A tyrosine on a loop of the addiction module toxin RelE sat at the heart of this site, flanked by glutamates and surrounded by the heavy-chain loops of an antibody Fv. All structures and binding outcomes described here came from a structure prediction model, not from experiments.

Target sequence: MTYKAQYKASVKKDLRRIDKKEAKKILDIIKSELADNPGKGKMLTGEYSELYLYRVGNYRIVYALLKESILILRIGHRKSIYI

Starting Fv: VH: EVQLVQSGAEVKKPGASVKVSCKASGYTYTSLVIHWVRQAPGQGLEWIGYIAAGINLITYARKFQGRVTMTADTSTSTVYMELSSLRSEDTAVYYCARPSVSLGNSLYYWGQGTLVTVSS VL: DVQVTQSPSSLSASVGDRVTITCRSSQSLQDSRAKRYYSWYLHKPGKAPQLLIYEVSNRASGVPDRFSGSGSGTDFTLTISSLQPEDFATYYCQQRELPIITFGQGTKVEIK

The two are predicted to dock like this:
């Protein structure tokens, strides 16, 4: 089952802060690997429960798993996204 | 014990801005999730938005988009909510609230409220 | 946009009465959002809101067992089995759908 990738509006700003080559790689992984198997990400605990984290090199993708889609909430360097 | 302590009451003129603080204590984690809720006189509770400081995730209710800014200082466990271009209908008590994980992330912890009065 | 509608908007009842407050969500279940959480809050003038019920039917810490919640789909209820004088307050249902929170308009309970 392939989930539809959806993006919170603020993610455009996140991507502008990332090198274009790395941003394209991250977007490709979201569309292919993460959309095909959203369970690959680690379910967060504590106050961030209900959210998932997936790592691509030094970058982290924070997303929510919905019924038929994944909602991308943040994309950022591991230094700016702490868990 | 978890406590949320808010800054004191404010009186503002239309067109001004107000910045309300919410300091969390009794907590040892650096992650800080705070929601803001207000109640105007004779009105119901209204969600303004939230900030999850550890992951820099901020979401505003559509009604407030463009007028509200939420920031955090994790070193002092303090969150700020700034509302700009104030109108008389922004007169309200503003609450910060924090989810309880053991209670399904429902808003169990509340600040004492901050009265903001907007009058000419 | 999600709307959450309570009924009634207000009511008057006697101590000992059974009171039921209903909450209805406007959002279709065919939406891509699969996880919704429903809570009930009590609010008295001059005090912060108080969580009563979370995840439809669970009482929060310290909430008396005369308060119960139930519901499914888009329809949710709060029941006070035997109204007490301290239960004079405004009650709010709340829907949370991954971090968005929507409150109902409130139900004011007045004790005769």
């Amino acid at each position: 089952m392939t989930y539809k990738a959806q993006y919170k509006a603020s993610v455009k700003k996140d991507l502008r802060r990332i090198d274009k080559k790395e941003a394209k790689k991250i977007l490709d992984i979201i569309k292919s690997e993460l959309a095909d198997n959203p369970g690959k990400g680690k379910m967060l605990t504590g106050e961030y429960s209900e959210l998932y984290l997936y790592r691509v090199g030094n970058y982290r993708i924070v997303y929510a798993l919905l019924k038929e889609s994944i909602l991308i909430l943040r994309i950022g360097h591991r230094k700016s996204i702490y868990i | 014990e978890v406590q949320l302590v808010q800054s004191g009451a404010e009186v503002k003129k239309p067109g001004a801005s107000v910045k309300v603080s919410c300091k969390a204590s009794g907590y040892t984690y650096t992650s800080l999730v705070i929601h803001w809720v207000r109640q105007a006189p004779g009105q119901g509770l209204e969600w303004i938005g939230y900030i999850a400081a550890g992951i820099n995730l901020i979401t505003y209710a559509r009604k407030f988009q463009g007028r509200v800014t939420m920031t955090a200082d994790t070193s002092t466990s303090t969150v700020y909510m700034e509302l700009s271009s104030l109108r008389s209908e922004d007169t309200a008590v503003y609450y910060c609230a924090r989810p309880s994980v053991s209670l399904g992330n429902s808003l169990y912890y509340w600040g004492q409220g901050t009265l903001v009065t907007v009058s000419s | 946009d999600v709307q959450v509608t309570q009924s009634p908007s207000s009511l008057s009842a006697s101590v000992g009465d059974r009171v039921t407050i209903t909450c209805r969500s406007s959002q279709s279940l065919q939406d891509s959002r699969a996880k919704r959480y429903y809570s009930w809050y009590l609010h008295k003038p001059g005090k912060a809101p108080q969580l009563l019920i979370y995840e439809v039917s669970n009482r929060a810490s310290g909430v008396p067992d005369r308060f119960s919640g139930s519901g499914s789909g888009t329809d949710f209820t709060l029941t006070i089995s035997s109204l007490q004088p301290e239960d004079f307050a405004t009650y709010y249902c709340q829907q949370r759908e991954l971090p968005i929170i929507t409150f109902g308009q409130g139900t004011k309970v007045e004790i005769k």

HC and LC mark the antibody's heavy and light chains, each numbered sequentially, and residues with neither label belong to RelE.

At the start, that tyrosine, Tyr48, touched CDR-H1 and CDR-H2. Glu47 formed a salt bridge with HC Arg98, and Glu50 formed another with LC Arg96. Each mutant was built on and compared with the reference, meaning the best design up to that point.

## Mutant 1: HC L57D + HC R98V

The predicted effect of HC L57D + HC R98V was negative. HC Leu57 in CDR-H2 had rested against Leu73 and Arg74, while HC Arg98 in CDR-H3 had paired with Glu47. The mutant could not be placed reliably on the target. Losing either the hydrophobic contact or the charge pair could account for that.

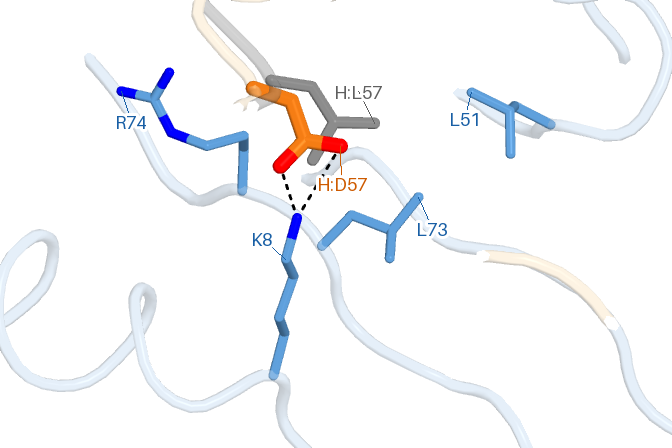
HC L57D near Leu73 and Arg74, with the old side chain in gray, the new one in orange and target residues in blue. These views use one predicted model apiece and draw its polar contacts as dashes; some don't hold up in repeat predictions, and the text doesn't count them.

## Mutant 2: HC V101H

HC V101H left predicted binding essentially unchanged. The CDR-H3 valine had lain against Gly46 and Glu47. Histidine stayed on Gly46 and hydrogen-bonded to its backbone and to Ser49, but the Glu47 contact disappeared, as did a hydrogen bond from HC Thr59 to Lys8. Gains and losses may have cancelled, and valine stayed.

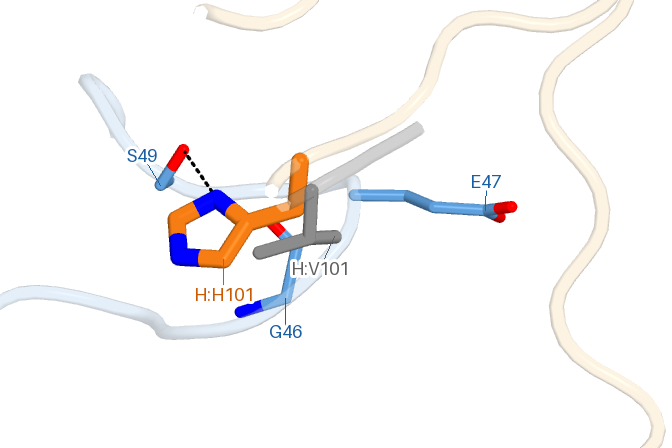
HC V101H beside Gly46, Glu47 and Ser49.

## Mutant 3: LC S32H

With LC S32H, the design ranked about level with the reference. This CDR-L1 serine had only grazed Lys67, and histidine merely brushed Tyr52. Neither engaged the target much, and the mutation was not kept.

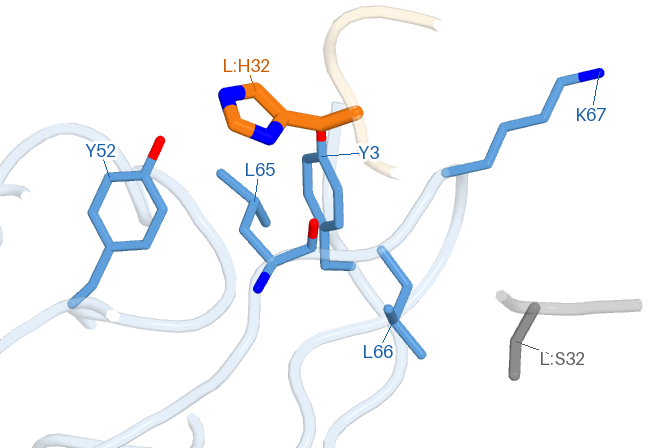
LC S32H near Tyr52 and Lys67, with the old binder overlaid on the new pose.

## Mutant 4: HC R98Y

HC R98Y was predicted to impair binding. No dependable binding mode emerged once the arginine facing Glu47 was gone. Tyrosine offers bulk and a hydroxyl but no positive charge, so this mutant, consistent with the earlier valine, suggested that the salt bridge mattered.

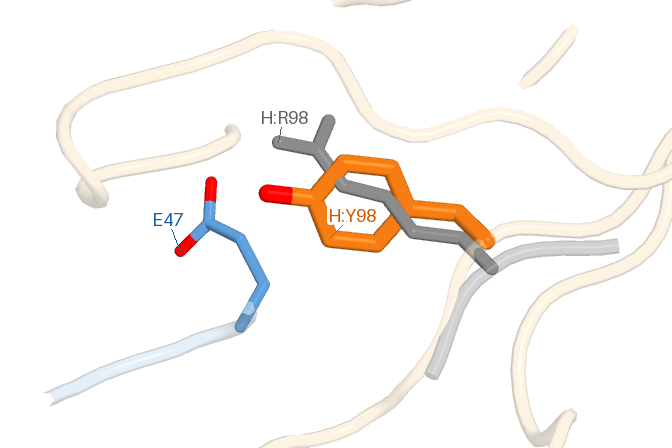
HC R98Y with Glu47.

## Mutant 5: HC N56R

HC N56R was predicted to improve binding and became the reference. This CDR-H2 position kept its backbone hydrogen bond to Arg74, while the asparagine's bond to the Ser80 backbone gave way to arginine packing against that helical residue. Elsewhere, HC Asn105 gained a hydrogen bond to the Gly46 backbone and HC Thr59 lost its bond to Lys8. The longer side chain may have covered Ser80 better.

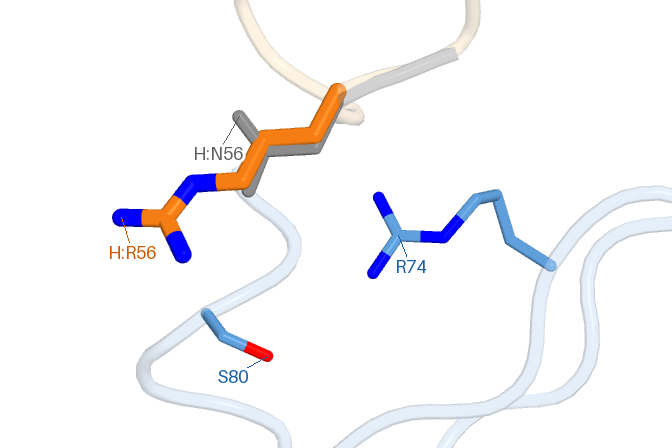
HC N56R beside Arg74 and Ser80.

## Mutant 6: HC V33K

The HC V33K mutant ranked worse. Valine in CDR-H1 had touched both Glu47 and Tyr48, whereas lysine kept only Tyr48 and formed no salt bridge with the glutamate. LC Arg33 reached Leu65, but HC Asn105 let go of Gly46. A compact hydrophobic side chain seemed to fit here better than a long charged one.

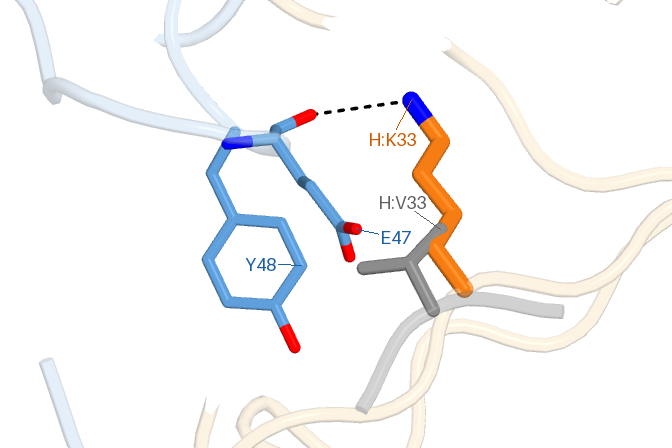
HC V33K next to Glu47 and Tyr48.

## Mutant 7: LC D31S

LC D31S had a positive predicted effect and was carried forward. The CDR-L1 aspartate had made no lasting contact, but serine settled against Lys67. Nearby, LC Arg33 gained packing with Leu65 and a hydrogen bond to the Leu66 backbone, although LC Leu98 left Glu50. A small neutral residue probably let CDR-L1 lie closer to this stretch of the target.

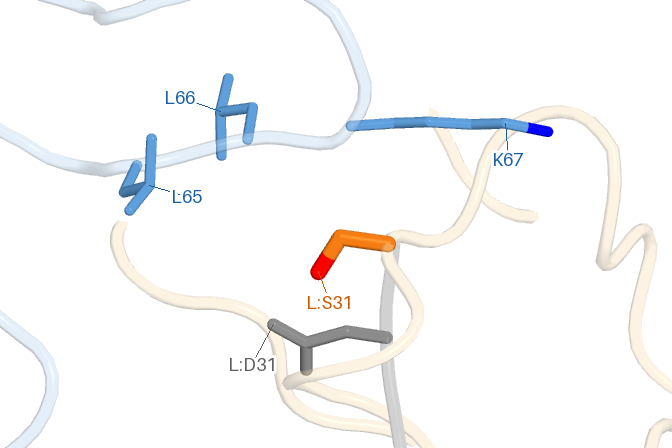
LC D31S alongside Leu65, Leu66 and Lys67.

## Mutant 8: HC N105T

Predicted binding was sharply reduced by HC N105T. The CDR-H3 asparagine had hydrogen-bonded to the Gly46 backbone, while threonine simply leaned on Ser49. HC Val101 also came away from Glu47, and CDR-L1 lost its new contacts with Leu66 and Lys67. Threonine is shorter and branches near the backbone, so it likely could not reach as the amide had.

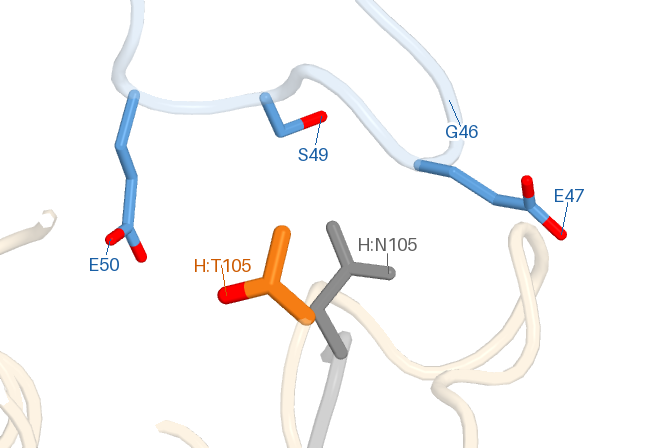
HC N105T with Gly46, Glu47, Ser49 and Glu50.

## Mutant 9: HC I55F + LC S31G

HC I55F + LC S31G was expected to be a much weaker binder. HC Ile55 in CDR-H2 had packed against Tyr48 and bonded through its backbone to Arg74, and LC Ser31 had touched Lys67. The mutant's placement was too uncertain to assign contacts. Phenylalanine may have crowded the site, or glycine may have loosened CDR-L1, but their effects could not be separated.

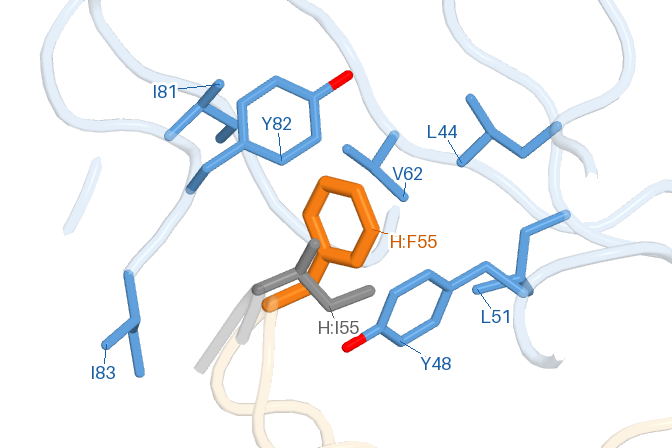
HC I55F among Leu44, Tyr48, Val62 and Ile81.

## Mutant 10: HC I55L

HC I55L ranked better and became the reference. Leucine preserved the Tyr48 contact and the backbone bond to Arg74, and also reached Leu44 and Val62. Moving the branch one carbon outward apparently suited this hydrophobic patch without adding volume. The gain came despite HC Ser31 losing a hydrogen bond to Glu47 and HC Leu57 leaving Lys8.

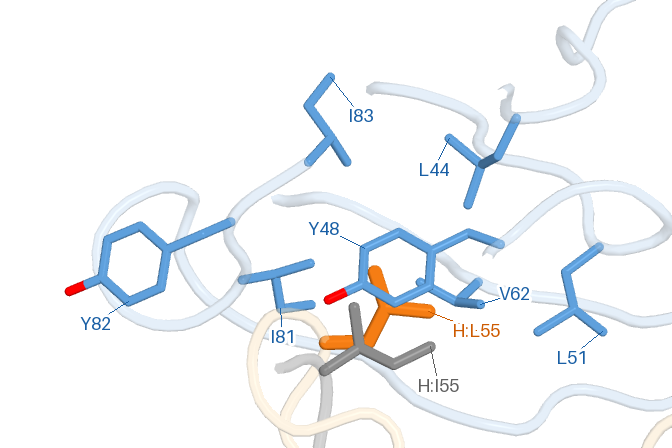
HC I55L among Leu44, Tyr48, Val62 and Ile81.

## Mutant 11: LC S31R

The predicted effect of LC S31R was strongly negative. Serine had nestled against Leu66 and Lys67, whereas arginine turned to Glu50, making a salt bridge and a hydrogen bond to its backbone. New HC hydrogen bonds to Glu47 and Ser49 appeared, but LC Ser28 lost Lys67, HC Asn105 lost Gly46 and HC Leu57 lost Arg74. The added charge pair seemingly could not pay for that rearrangement.

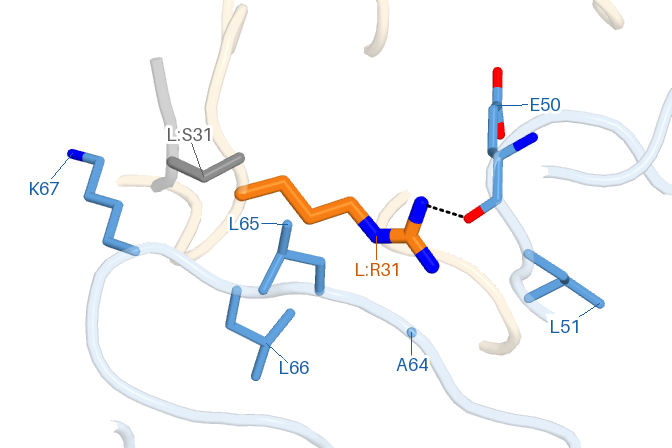
LC S31R with Glu50, Leu66 and Lys67.

## Mutant 12: HC L57I

HC L57I made no appreciable difference to predicted binding, so the reference stood. Isoleucine retained Leu73 and Arg74 and added Val62. Perhaps offsetting this, HC Leu55 slipped off Leu44, HC Gly54 lost its backbone bond with Tyr82, and HC Arg56 came close to the like-charged Arg74.

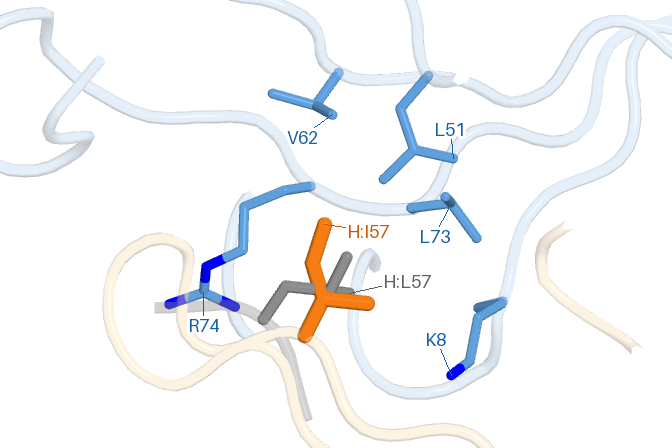
HC L57I near Val62, Leu73 and Arg74.

## Mutant 13: HC V33R

HC V33R ranked far worse. Where valine had fitted against Glu47 and Tyr48, arginine yielded no trustworthy model of the complex. As with lysine, the likely problem was a long charged side chain in a space suited to a short one, even with an acid nearby.

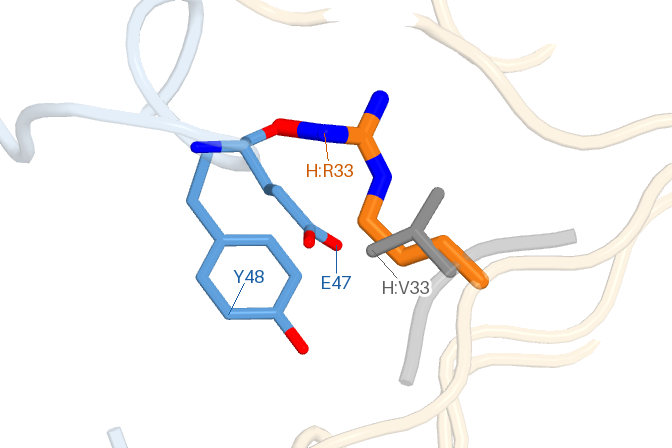
HC V33R next to Glu47 and Tyr48.

## Mutant 14: HC L32I + LC R96K

Together, HC L32I + LC R96K were predicted to impair binding severely. HC position 32 in CDR-H1 only skimmed Glu47 and Tyr48 with either side chain, and lysine in CDR-L3 kept the Glu50 salt bridge, so the direct contacts did not explain the drop. Elsewhere, contacts formed with Ser49 and Glu50, while packing was lost at Leu65, Lys67 and Arg74. Neither mutation could be singled out.

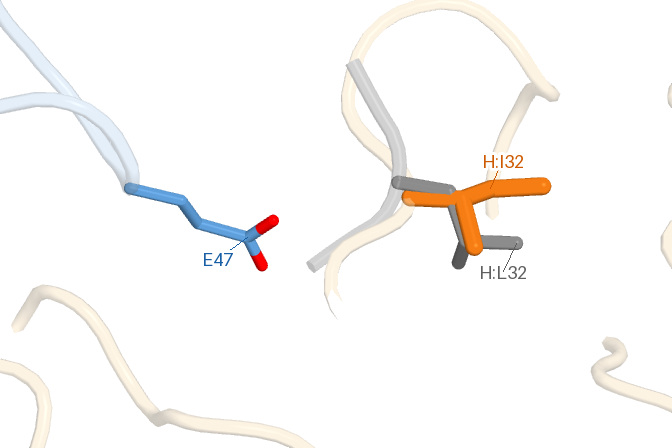
HC L32I with Glu47.

## Mutant 15: HC V101H

On the current reference, HC V101H greatly reduced predicted binding. Histidine again gave up Glu47 and bonded to the Gly46 backbone, this time without reaching Ser49. HC Asn105 switched from Gly46 to Ser49, HC Leu57 left Arg74, and LC Ser28 lost its bond to Lys67. Histidine may have displaced the asparagine from Gly46, a contact the starting design had lacked, which would explain why the same mutation had been neutral there.

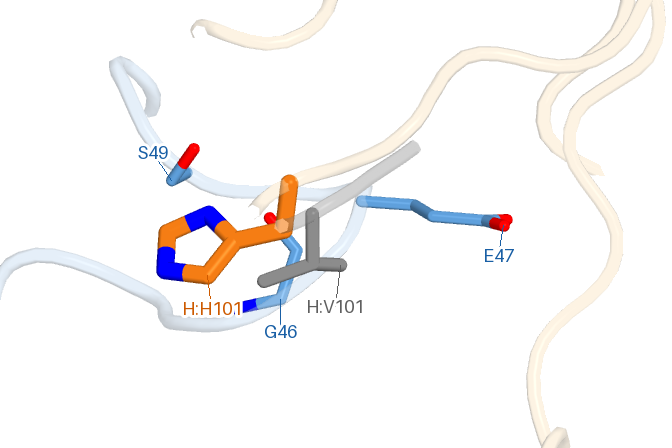
HC V101H beside Gly46, Glu47 and Ser49.

## Mutant 16: HC L57I + LC P99F

HC L57I + LC P99F was expected to be a stronger binder, and both mutations were kept. In CDR-L3, proline had touched Leu71 and Leu73, while phenylalanine lay against Leu51. HC Ile57 held Arg74 but not Leu73. LC Gln30 gained a backbone-to-backbone bond with Lys67, and HC Asn105 added Ser49.

In exchange, HC Ala52 left Tyr48, HC Leu55 left Leu44, and HC Arg56 lost its backbone bond to Arg74 as their charges drew close. Because HC L57I alone had been neutral on the same reference, the gain probably came from phenylalanine, either by itself or in concert with isoleucine.

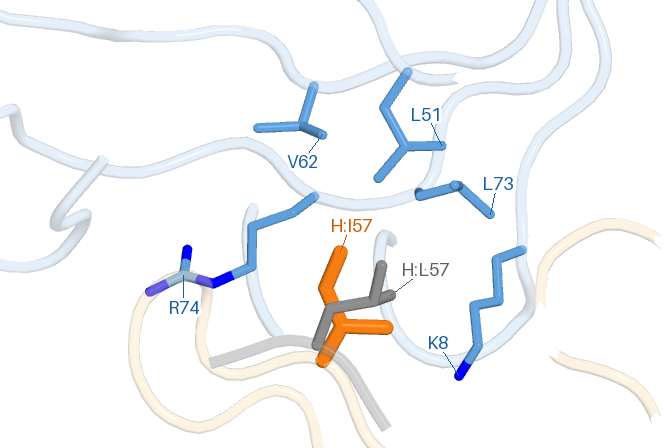
HC L57I near Leu51, Leu73 and Arg74.

## Mutant 17: HC V33K

In this background, HC V33K had a large negative predicted effect. Valine had packed against Glu47 and Tyr48 and bonded to Glu47 through its own backbone. Lysine made only a hydrogen bond to the Glu47 backbone, again with no salt bridge. LC Arg33 gained a bond to the Ser49 backbone, but HC Gly54 lost Tyr48 and HC Arg56 stopped packing against Ser80, suggesting that the disturbance spread into CDR-H2.

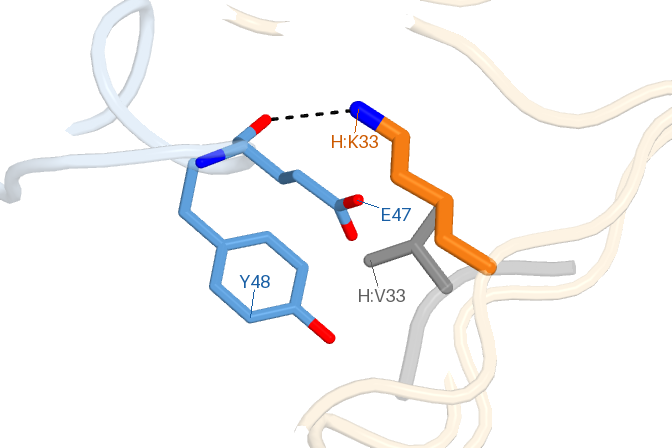
HC V33K next to Glu47 and Tyr48.

## Mutant 18: HC Y29N

Predicted binding was about the same with HC Y29N, which was not adopted. Neither tyrosine nor asparagine at this CDR-H1 position stayed in touch with RelE, probably explaining why so large a chemical change went unnoticed.

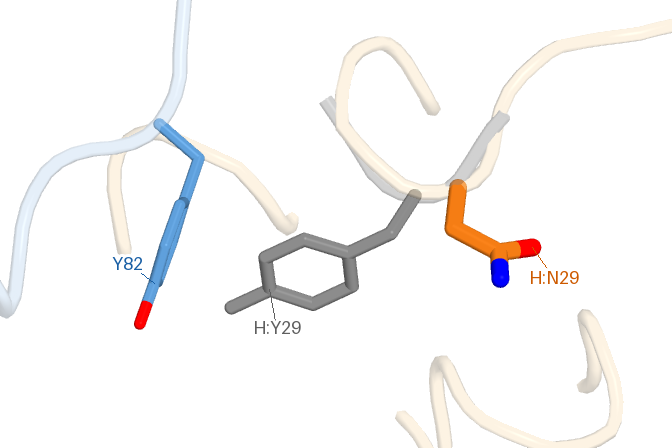
HC Y29N with Tyr82.

## The resulting design

The best design overall was mutant 16, carrying HC I55L + HC N56R + HC L57I + LC D31S + LC P99F. It ranked far better than the start, and its interface was predicted with confidence.

Final Fv: VH: EVQLVQSGAEVKKPGASVKVSCKASGYTYTSLVIHWVRQAPGQGLEWIGYIAAGLRIITYARKFQGRVTMTADTSTSTVYMELSSLRSEDTAVYYCARPSVSLGNSLYYWGQGTLVTVSS VL: DVQVTQSPSSLSASVGDRVTITCRSSQSLQSSRAKRYYSWYLHKPGKAPQLLIYEVSNRASGVPDRFSGSGSGTDFTLTISSLQPEDFATYYCQQRELFIITFGQGTKVEIK

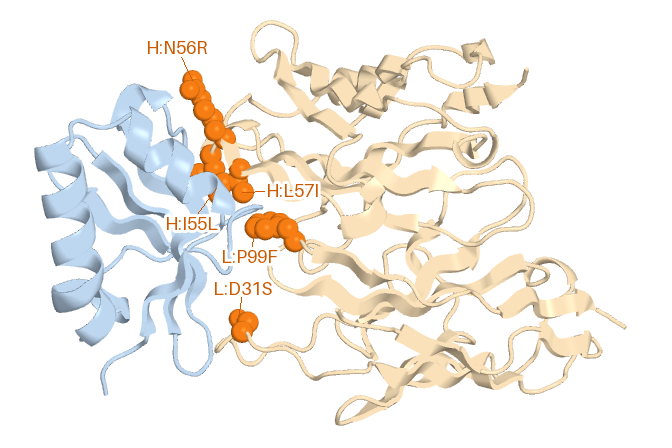
The final complex, with RelE in pale blue, the Fv in pale orange and side chains that differ from the start as orange spheres.

## What RelE wanted from a binder

The predictions favored a close fit around the loop from Gly46 to Glu50. HC Arg98 and LC Arg96 supplied positive partners for its glutamates, valines at HC 33 and HC 101 provided compact packing, and the amide of HC Asn105 bonded to Gly46 and Ser49.

In CDR-H2, they favored leucine at HC 55 against Tyr48 and Val62, arginine at HC 56 against Ser80, and leucine or isoleucine at HC 57 beside Arg74. Backbone bonds from HC Gly54 to Tyr48 and Tyr82 supported that arrangement. On the light chain, they preferred a small neutral serine at LC 31, with neighboring backbone groups bonding to Leu65 and Lys67, and phenylalanine at LC 99 against Leu51, at least alongside HC Ile57.

The predictions disfavored removing the charge at HC 98, long basic residues at HC 33 or LC 31, threonine at HC 105, and histidine at HC 101 once HC Asn105 had engaged Gly46. HC I55F + LC S31G and HC L32I + LC R96K were also disfavored, though tested only as pairs. Across the series, side chains that fitted the available surface generally ranked better than those that gained a polar contact at their neighbors' expense.